The binder covered an arginine-rich surface of a Sigma 54 modulation/S30EA-like ribosomal protein from Actinocorallia, made up of several strands, their neighbouring loops and part of a helix. All structures and outcomes here are computed predictions, not laboratory results.

Target sequence: MGPVTVHPGNRITPAMAAHAEARVAELLDGLGEPVLDATVRLSVLPDRGLPRPARARVSVRLRGRRVRAHAQAASPHGAVELMRARLAERLLRLG

The starting 84-residue minibinder: SDEEIKALMYEGLEEIIEGLDDIQDELADGDYDSQDAYEQEKGALEDYKKYLKKMKKAAKKNPKKFKKVLKKIAKAEKKLAALQ

Here is the predicted structure of the unmutated complex.
Amino acid sequence: MGPVTVHPGNRITPAMAAHAEARVAELLDGLGEPVLDATVRLSVLPDRGLPRPARARVSVRLRGRRVRAHAQAASPHGAVELMRARLAERLLRLG
Amino acid sequence: SDEEIKALMYEGLEEIIEGLDDIQDELADGDYDSQDAYEQEKGALEDYKKYLKKMKKAAKKNPKKFKKVLKKIAKAEKKLAALQ
């Protein structure tokens, strides 16, 4: 178990949760600094008529700072990929 | 059933409120790092607005049964309006 904890919502399969864990862990393994913890939340709004019902959120705690990202998409997979891309951009932004 | 519908509405409302809080926190931080990020937040707000309208219309068909849901919808609408 890496430092990434995934909290899947009611409509998230275990396979999707495992995918999200792997994609975030892969990104965090590439950092040059310790990750204290990372939490991912995945969910799908219970309305099939919405264009972006899936949501992915992440909070990463580093030494001395916390980095967050979220994204919405038509599917959980898409939300994870968009959230990961946003997280990567924010991790590279070192002020 | 009405109980199942109510449970789905609460599930959706909890997610919407959490999403609005996330957006509010990012706006307070001034932490938009790209046009794509800004466009995603705008899309999320529009989706939440549509879903709130849909739930409100359904709940108002039986306001006594959905009284607590309607109060939570009003809370979410207030949060959404504050971000406009």
């Amino acid at each position: 178990m890496g430092p990434v904890t995934v909290h899947p919502g009611n409509r998230i399969t275990p396979a999707m949760a495992a995918h999200a864990e792997a994609r975030v862990a892969e990104l965090l393994d590439g950092l040059g600094e310790p990750v204290l913890d990372a939490t991912v939340r995945l969910s799908v709004l219970p309305d099939r008529g919405l264009p972006r019902p899936a949501r992915a959120r992440v909070s990463v705690r580093l030494r001395g700072r916390r980095v967050r990202a979220h994204a919405q998409a038509a599917s959980p997979h898409g939300a994870v990929e968009l959230m990961r891309a946003r997280l990567a951009e924010r991790l590279l932004r070192l002020g | 059933s009405d109980e199942e519908i109510k449970a789905l509405m609460y599930e959706g409302l909890e997610e919407i409120i959490e999403g609005l809080d996330d957006i509010q926190d990012e706006l307070a931080d001034g932490d938009y790092d790209s046009q794509d990020a800004y466009e995603q937040e705008k899309g999320a707000l529009e989706d939440y607005k549509k879903y709130l309208k849909k739930m409100k219309k359904a709940a108002k068909k039986n306001p006594k049964k959905f009284k607590k849901v309607l109060k939570k919808i009003a809370k979410a609408e207030k949060k959404l309006a504050a971000l406009q």

Each design was built on and compared with the best one so far, called the reference.

## Design 1

Set against the starting reference, G12V, D47E and Y51A were predicted to worsen binding. Binder Y51 had rested on target L45, P46, D47 and L50, while binder D47 hydrogen-bonded to the backbone of target R52. The variant could not be placed reliably. Losing the aromatic ring was a plausible cause, though not an isolated one.

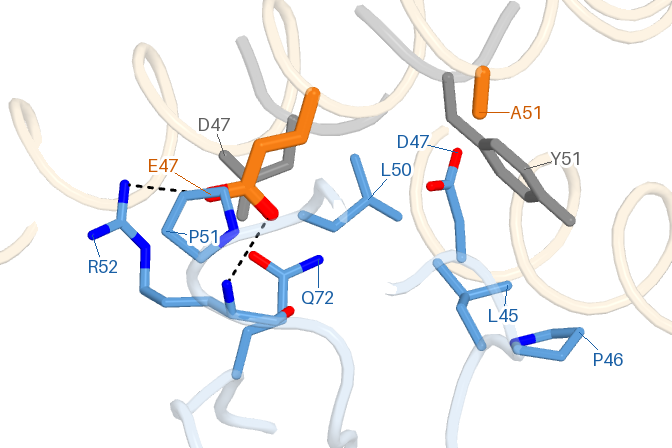
D47E and Y51A by target L45, P46 and R52, with old side chains gray, new ones orange and target residues blue. Each close-up shows one of several predicted models, with close polar atoms joined by dashes; only those that persist from model to model count as bonds in the text.

## Design 2

Weaker binding was computed for E11S with D22L. Binder E11 had formed a salt bridge with target R11, and D22 with target R55 and R57. Both acids were removed and no dependable pose emerged, leaving their separate effects unclear.

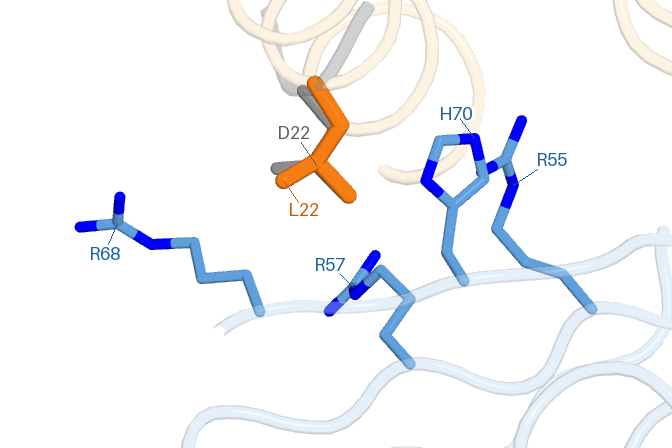
D22L near target R55, R57 and H70.

## Design 3

The E11R, D22N variant ranked far below the reference for predicted binding. Its placement was again uncertain. Asparagine removed the charge facing target R55 and R57, and arginine may have turned the attraction to target R11 into repulsion.

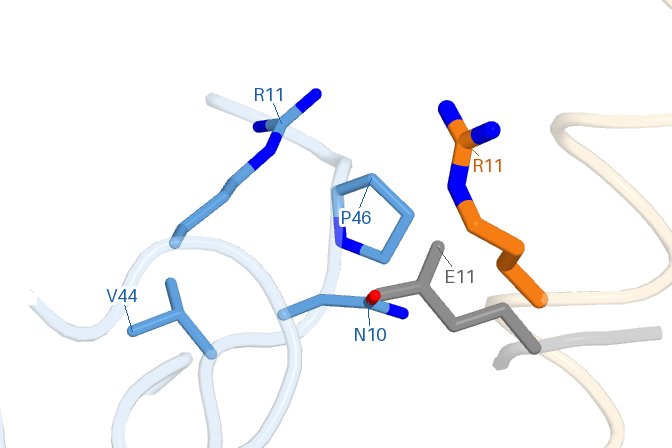
E11R near target N10, R11 and P46.

## Design 4

Once L8A, D22A and E41D were introduced, modelled binding stayed about the same, and the reference was kept. Binder A8 only grazed target P46, and A22 traded salt bridges for packing on target H70. Binder D41 retained the hydrogen bond to H70 and paired with target R86, perhaps offsetting the losses.

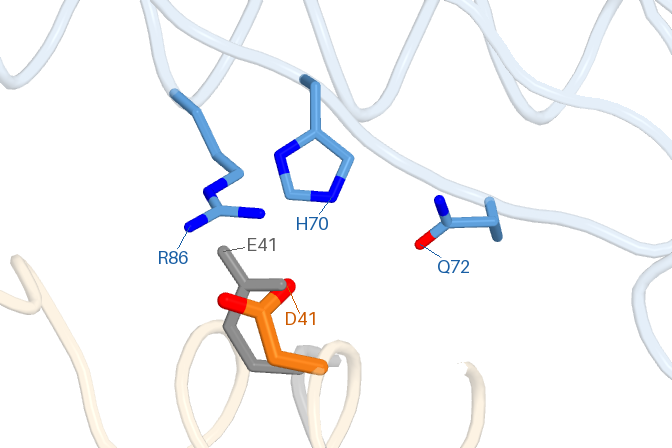
E41D near target H70, Q72 and R86.

## Design 5

D22E with D47Q was judged about equivalent in predicted binding and was not adopted. Binder E22 lay against target R57 without the former salt bridges. Possible compensation came from binder Q47, which spread across target L50, P51 and R52, and binder E41, which paired with target R55.

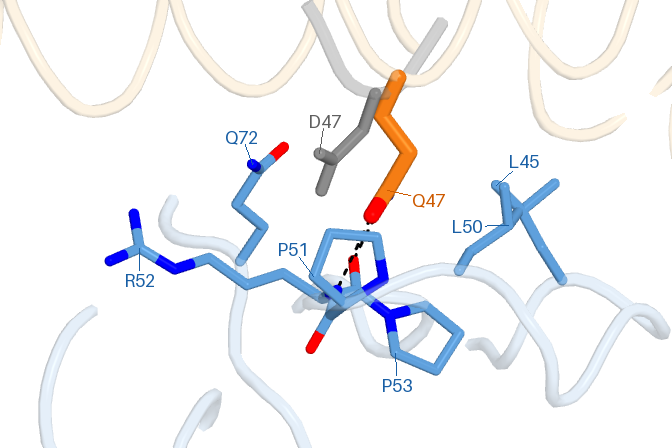
D47Q beside target L50, P51 and R52.

## Design 6

Essentially unaltered binding was computed for D25L, E41D and D47N, so the reference stood. Binder position 25 still only brushed target R68. Binder D41 again reached target R86, while N47 kept the hydrogen bond to the target's R52 backbone but lost the packing on P51. Gains and losses apparently balanced.

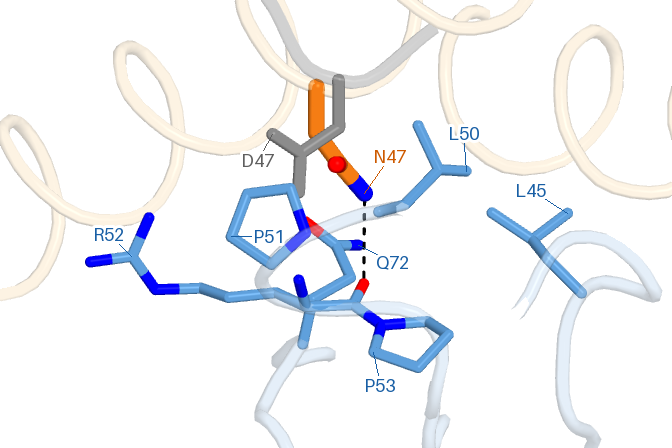
D47N beside target P51 and R52.

## Design 7

Compared with the reference, the D22N, A44L variant ranked lower for predicted binding. Binder N22 replaced the salt bridges with a hydrogen bond to target R57, and L44 settled against target R55. Design 4 had tolerated losing those bridges, so the contacts gave no clear explanation.

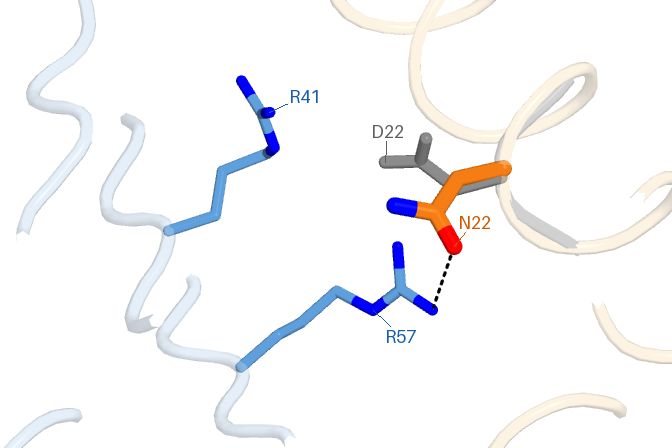
D22N near target R41 and R57, with the old binder laid onto the new pose.

## Design 8

With E18D and D31W in place, the modelled interaction strengthened, and this design became the reference. Binder D31 had scarcely reached target R93, whereas W31 lay against R90, R93 and L94 on the target helix. A broad indole ring suits both leucine and the long arms of arginine. Binder D18 also switched its pairing from target R57 to R41 and R55, so neither edit could take sole credit.

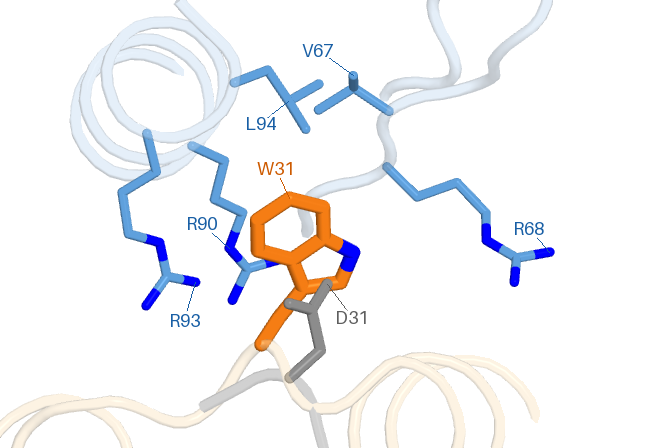
D31W beside target R90, R93 and L94.

## Design 9

Against the new reference, E11D with D47Q was predicted to bind far worse. The shorter binder D11 lost the hydrogen bond to target N10, the salt bridge to R11 and the packing on P46. Binder Q47 gave up a salt bridge to target R52. Since design 5 had tolerated D47Q, lost reach at position 11 seemed the likelier cause, though the backgrounds differed.

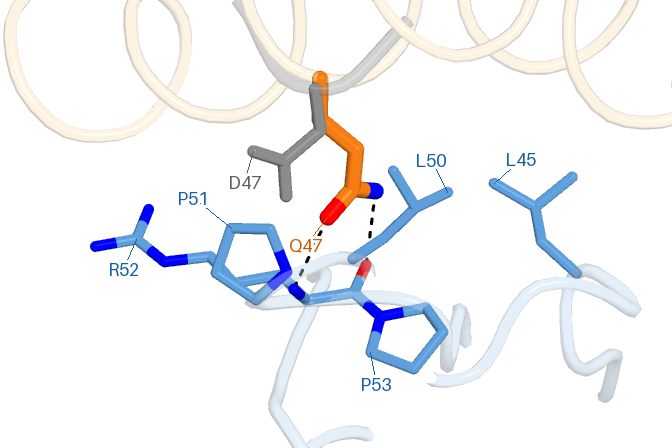
D47Q beside target L50 and R52.

## Design 10

Weaker binding was computed for E15R, D18L and G19M. Binder E15 and D18 had both paired with target R41 and R55, and E15 had hydrogen-bonded to target S43. Those bonds vanished, and new packing of binder M19 on S43 and R55 apparently could not replace them.

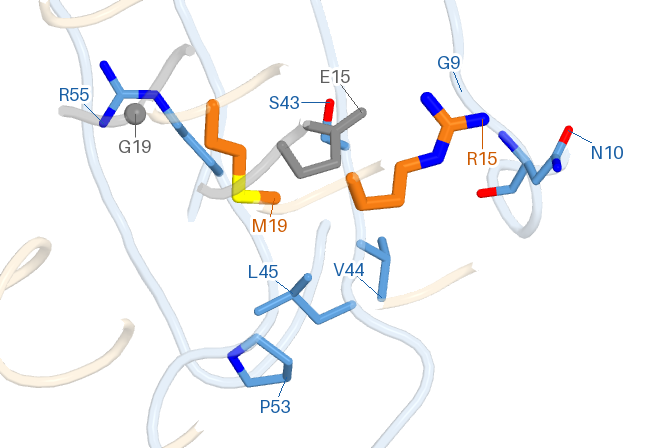
E15R and G19M near target S43, L45 and R55.

## Design 11

The G19Y, D29W, G43D variant ranked far lower than the reference for predicted binding. Binder Y19 met target R55 and H70, but W29 lost the salt bridge to target R68 and found no stable partner. Binder position 43 also lost its backbone hydrogen bond to target R52. Either loss, or the added bulk at 19, could have contributed.

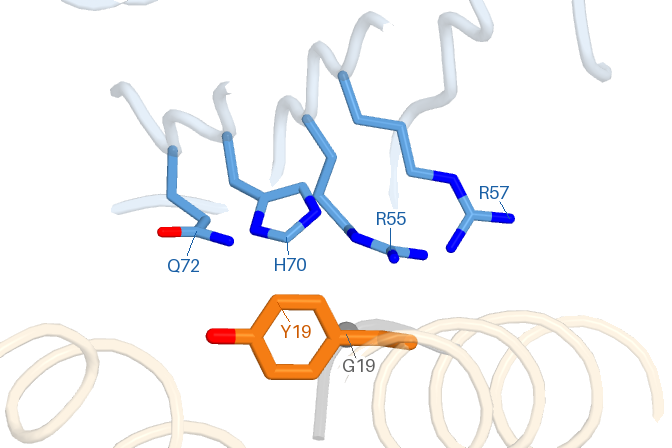
G19Y near target R55 and H70.

## Design 12

Once E15Q, D47R and Y48W were introduced, the modelled interaction weakened greatly. Binder Q15 kept the hydrogen bond to target S43 but could not form salt bridges with R41 and R55. Binder R47 brought a positive charge close to target R52, and W48 leaned on target R55 and Q72. The poorer charge matching probably mattered.

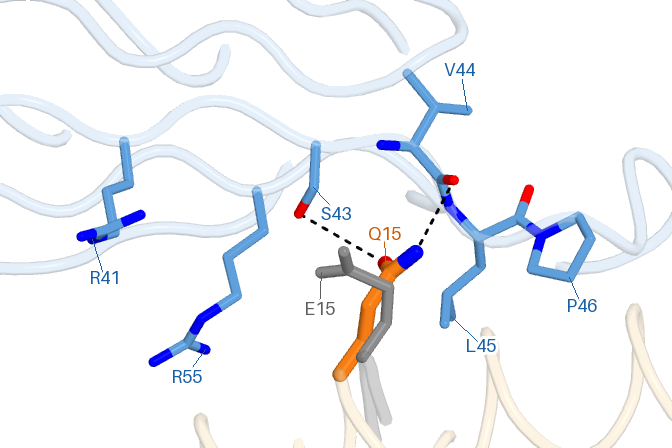
E15Q near target R41, S43 and R55.

## Design 13

Predicted binding for L8V, I16D and Y51F was judged far worse than the reference. Lacking the hydroxyl, binder F51 held target L45 and P46 but no longer D47 and L50. Binder V8 made no lasting contact, and D16 hydrogen-bonded to target S43 while E15 lost that bond. The bridge from binder E11 to target R11 also disappeared, suggesting a wider disturbance.

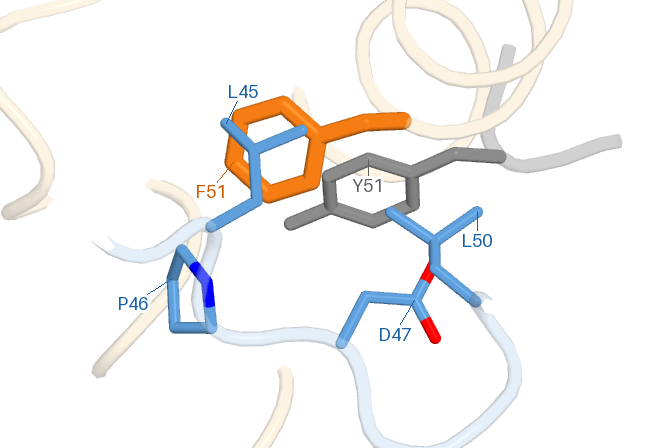
Y51F beside target L45, P46, D47 and L50.

## Design 14

Tighter binding was computed for K6A, D18E and E26D, and all were carried forward. Restored binder E18 paired with target R55 and R57 instead of R41 and R55. The shorter binder D26 lost some packing but kept a hydrogen bond to target H70 and the bridge to R90. Binder position 6 had no regular partner before or after. The contacts did not clearly explain the gain.

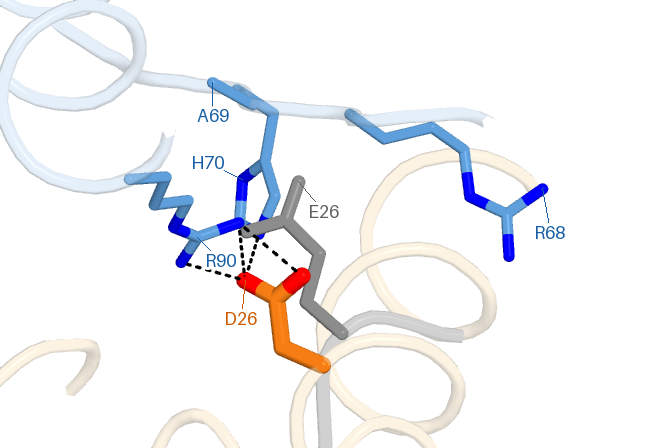
E26D near target H70 and R90.

## Design 15

Beside this reference, the D22M, D26P variant ranked far lower for predicted binding. The edits removed the acids serving target R55, R57 and R90, and no reliable pose remained. Proline, which lacks a backbone amide hydrogen, may also have distorted the binder's first helix.

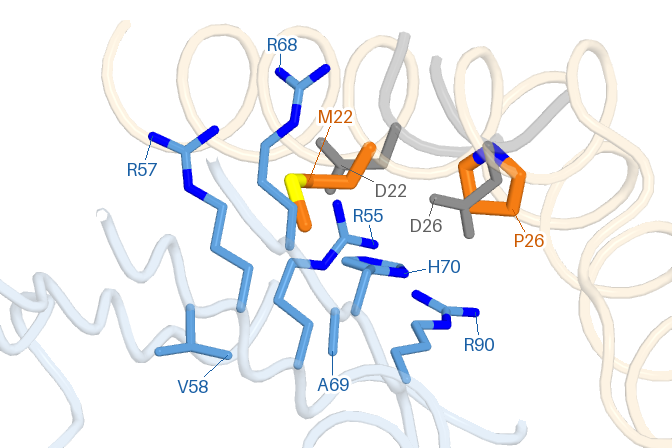
D22M and D26P near target R55, R57, H70 and R90.

## Design 16

With L8I, E46K and Y48W, the modelled interaction strengthened, giving a new reference. Binder I8 packed against target P46 and W48 against target Q72, where their predecessors had made only glancing contact. Binder K46 had no consistent partner. Closer packing plausibly helped, though no edit was isolated, and the result suggested that design 12 had suffered more from its charge changes than from Y48W.

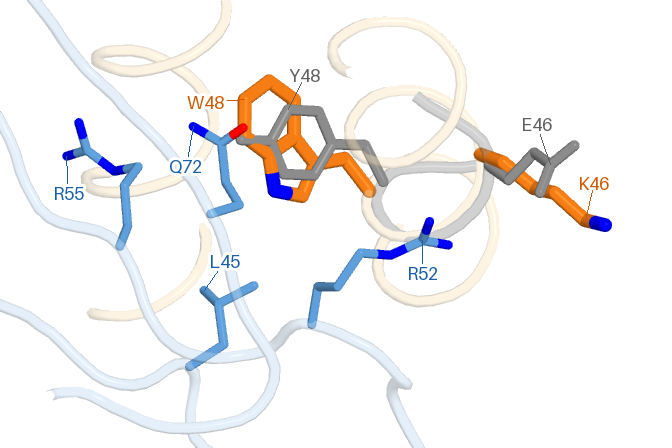
Y48W and E46K near target R52, R55 and Q72.

## The resulting interface

Design 16 was the best overall, with predicted binding far better than the start. It carried K6A, L8I, E26D, D31W, E46K and Y48W, and its interface was modelled with confidence.

Final sequence: SDEEIAAIMYEGLEEIIEGLDDIQDDLADGWYDSQDAYEQEKGALKDWKKYLKKMKKAAKKNPKKFKKVLKKIAKAEKKLAALQ

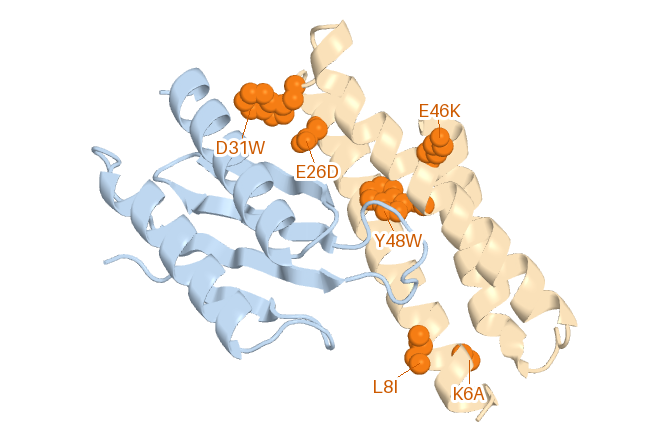
The final complex, with the target pale blue, the binder pale orange and side chains differing from the start as orange spheres.

The predictions favored a row of acids along the binder's first helix, matched to the target's arginines. Binder E11 reached target R11, E15 served target R41, S43 and R55, and E18 and D22 shared target R55 and R57. Further along, binder D26 engaged target R68, H70 and R90, and D29 joined it at R68. On the second helix, binder E41 paired with target R86, while binder G43 and D47 held target R52.

Around these charges, the favored design placed large packing groups: binder W31 on the target helix, I8 and Y51 on the target's P46 loop, and W48 on target Q72. Binder positions 22, 41 and 47 tolerated some substitutions in combination. Because edits always came in groups, the cautions remained inferences. The predictions argued against shortening or neutralizing binder E11, removing the charge of E15, setting arginine opposite arginine, trimming Y51, adding bulk at G19, or putting proline into the first helix.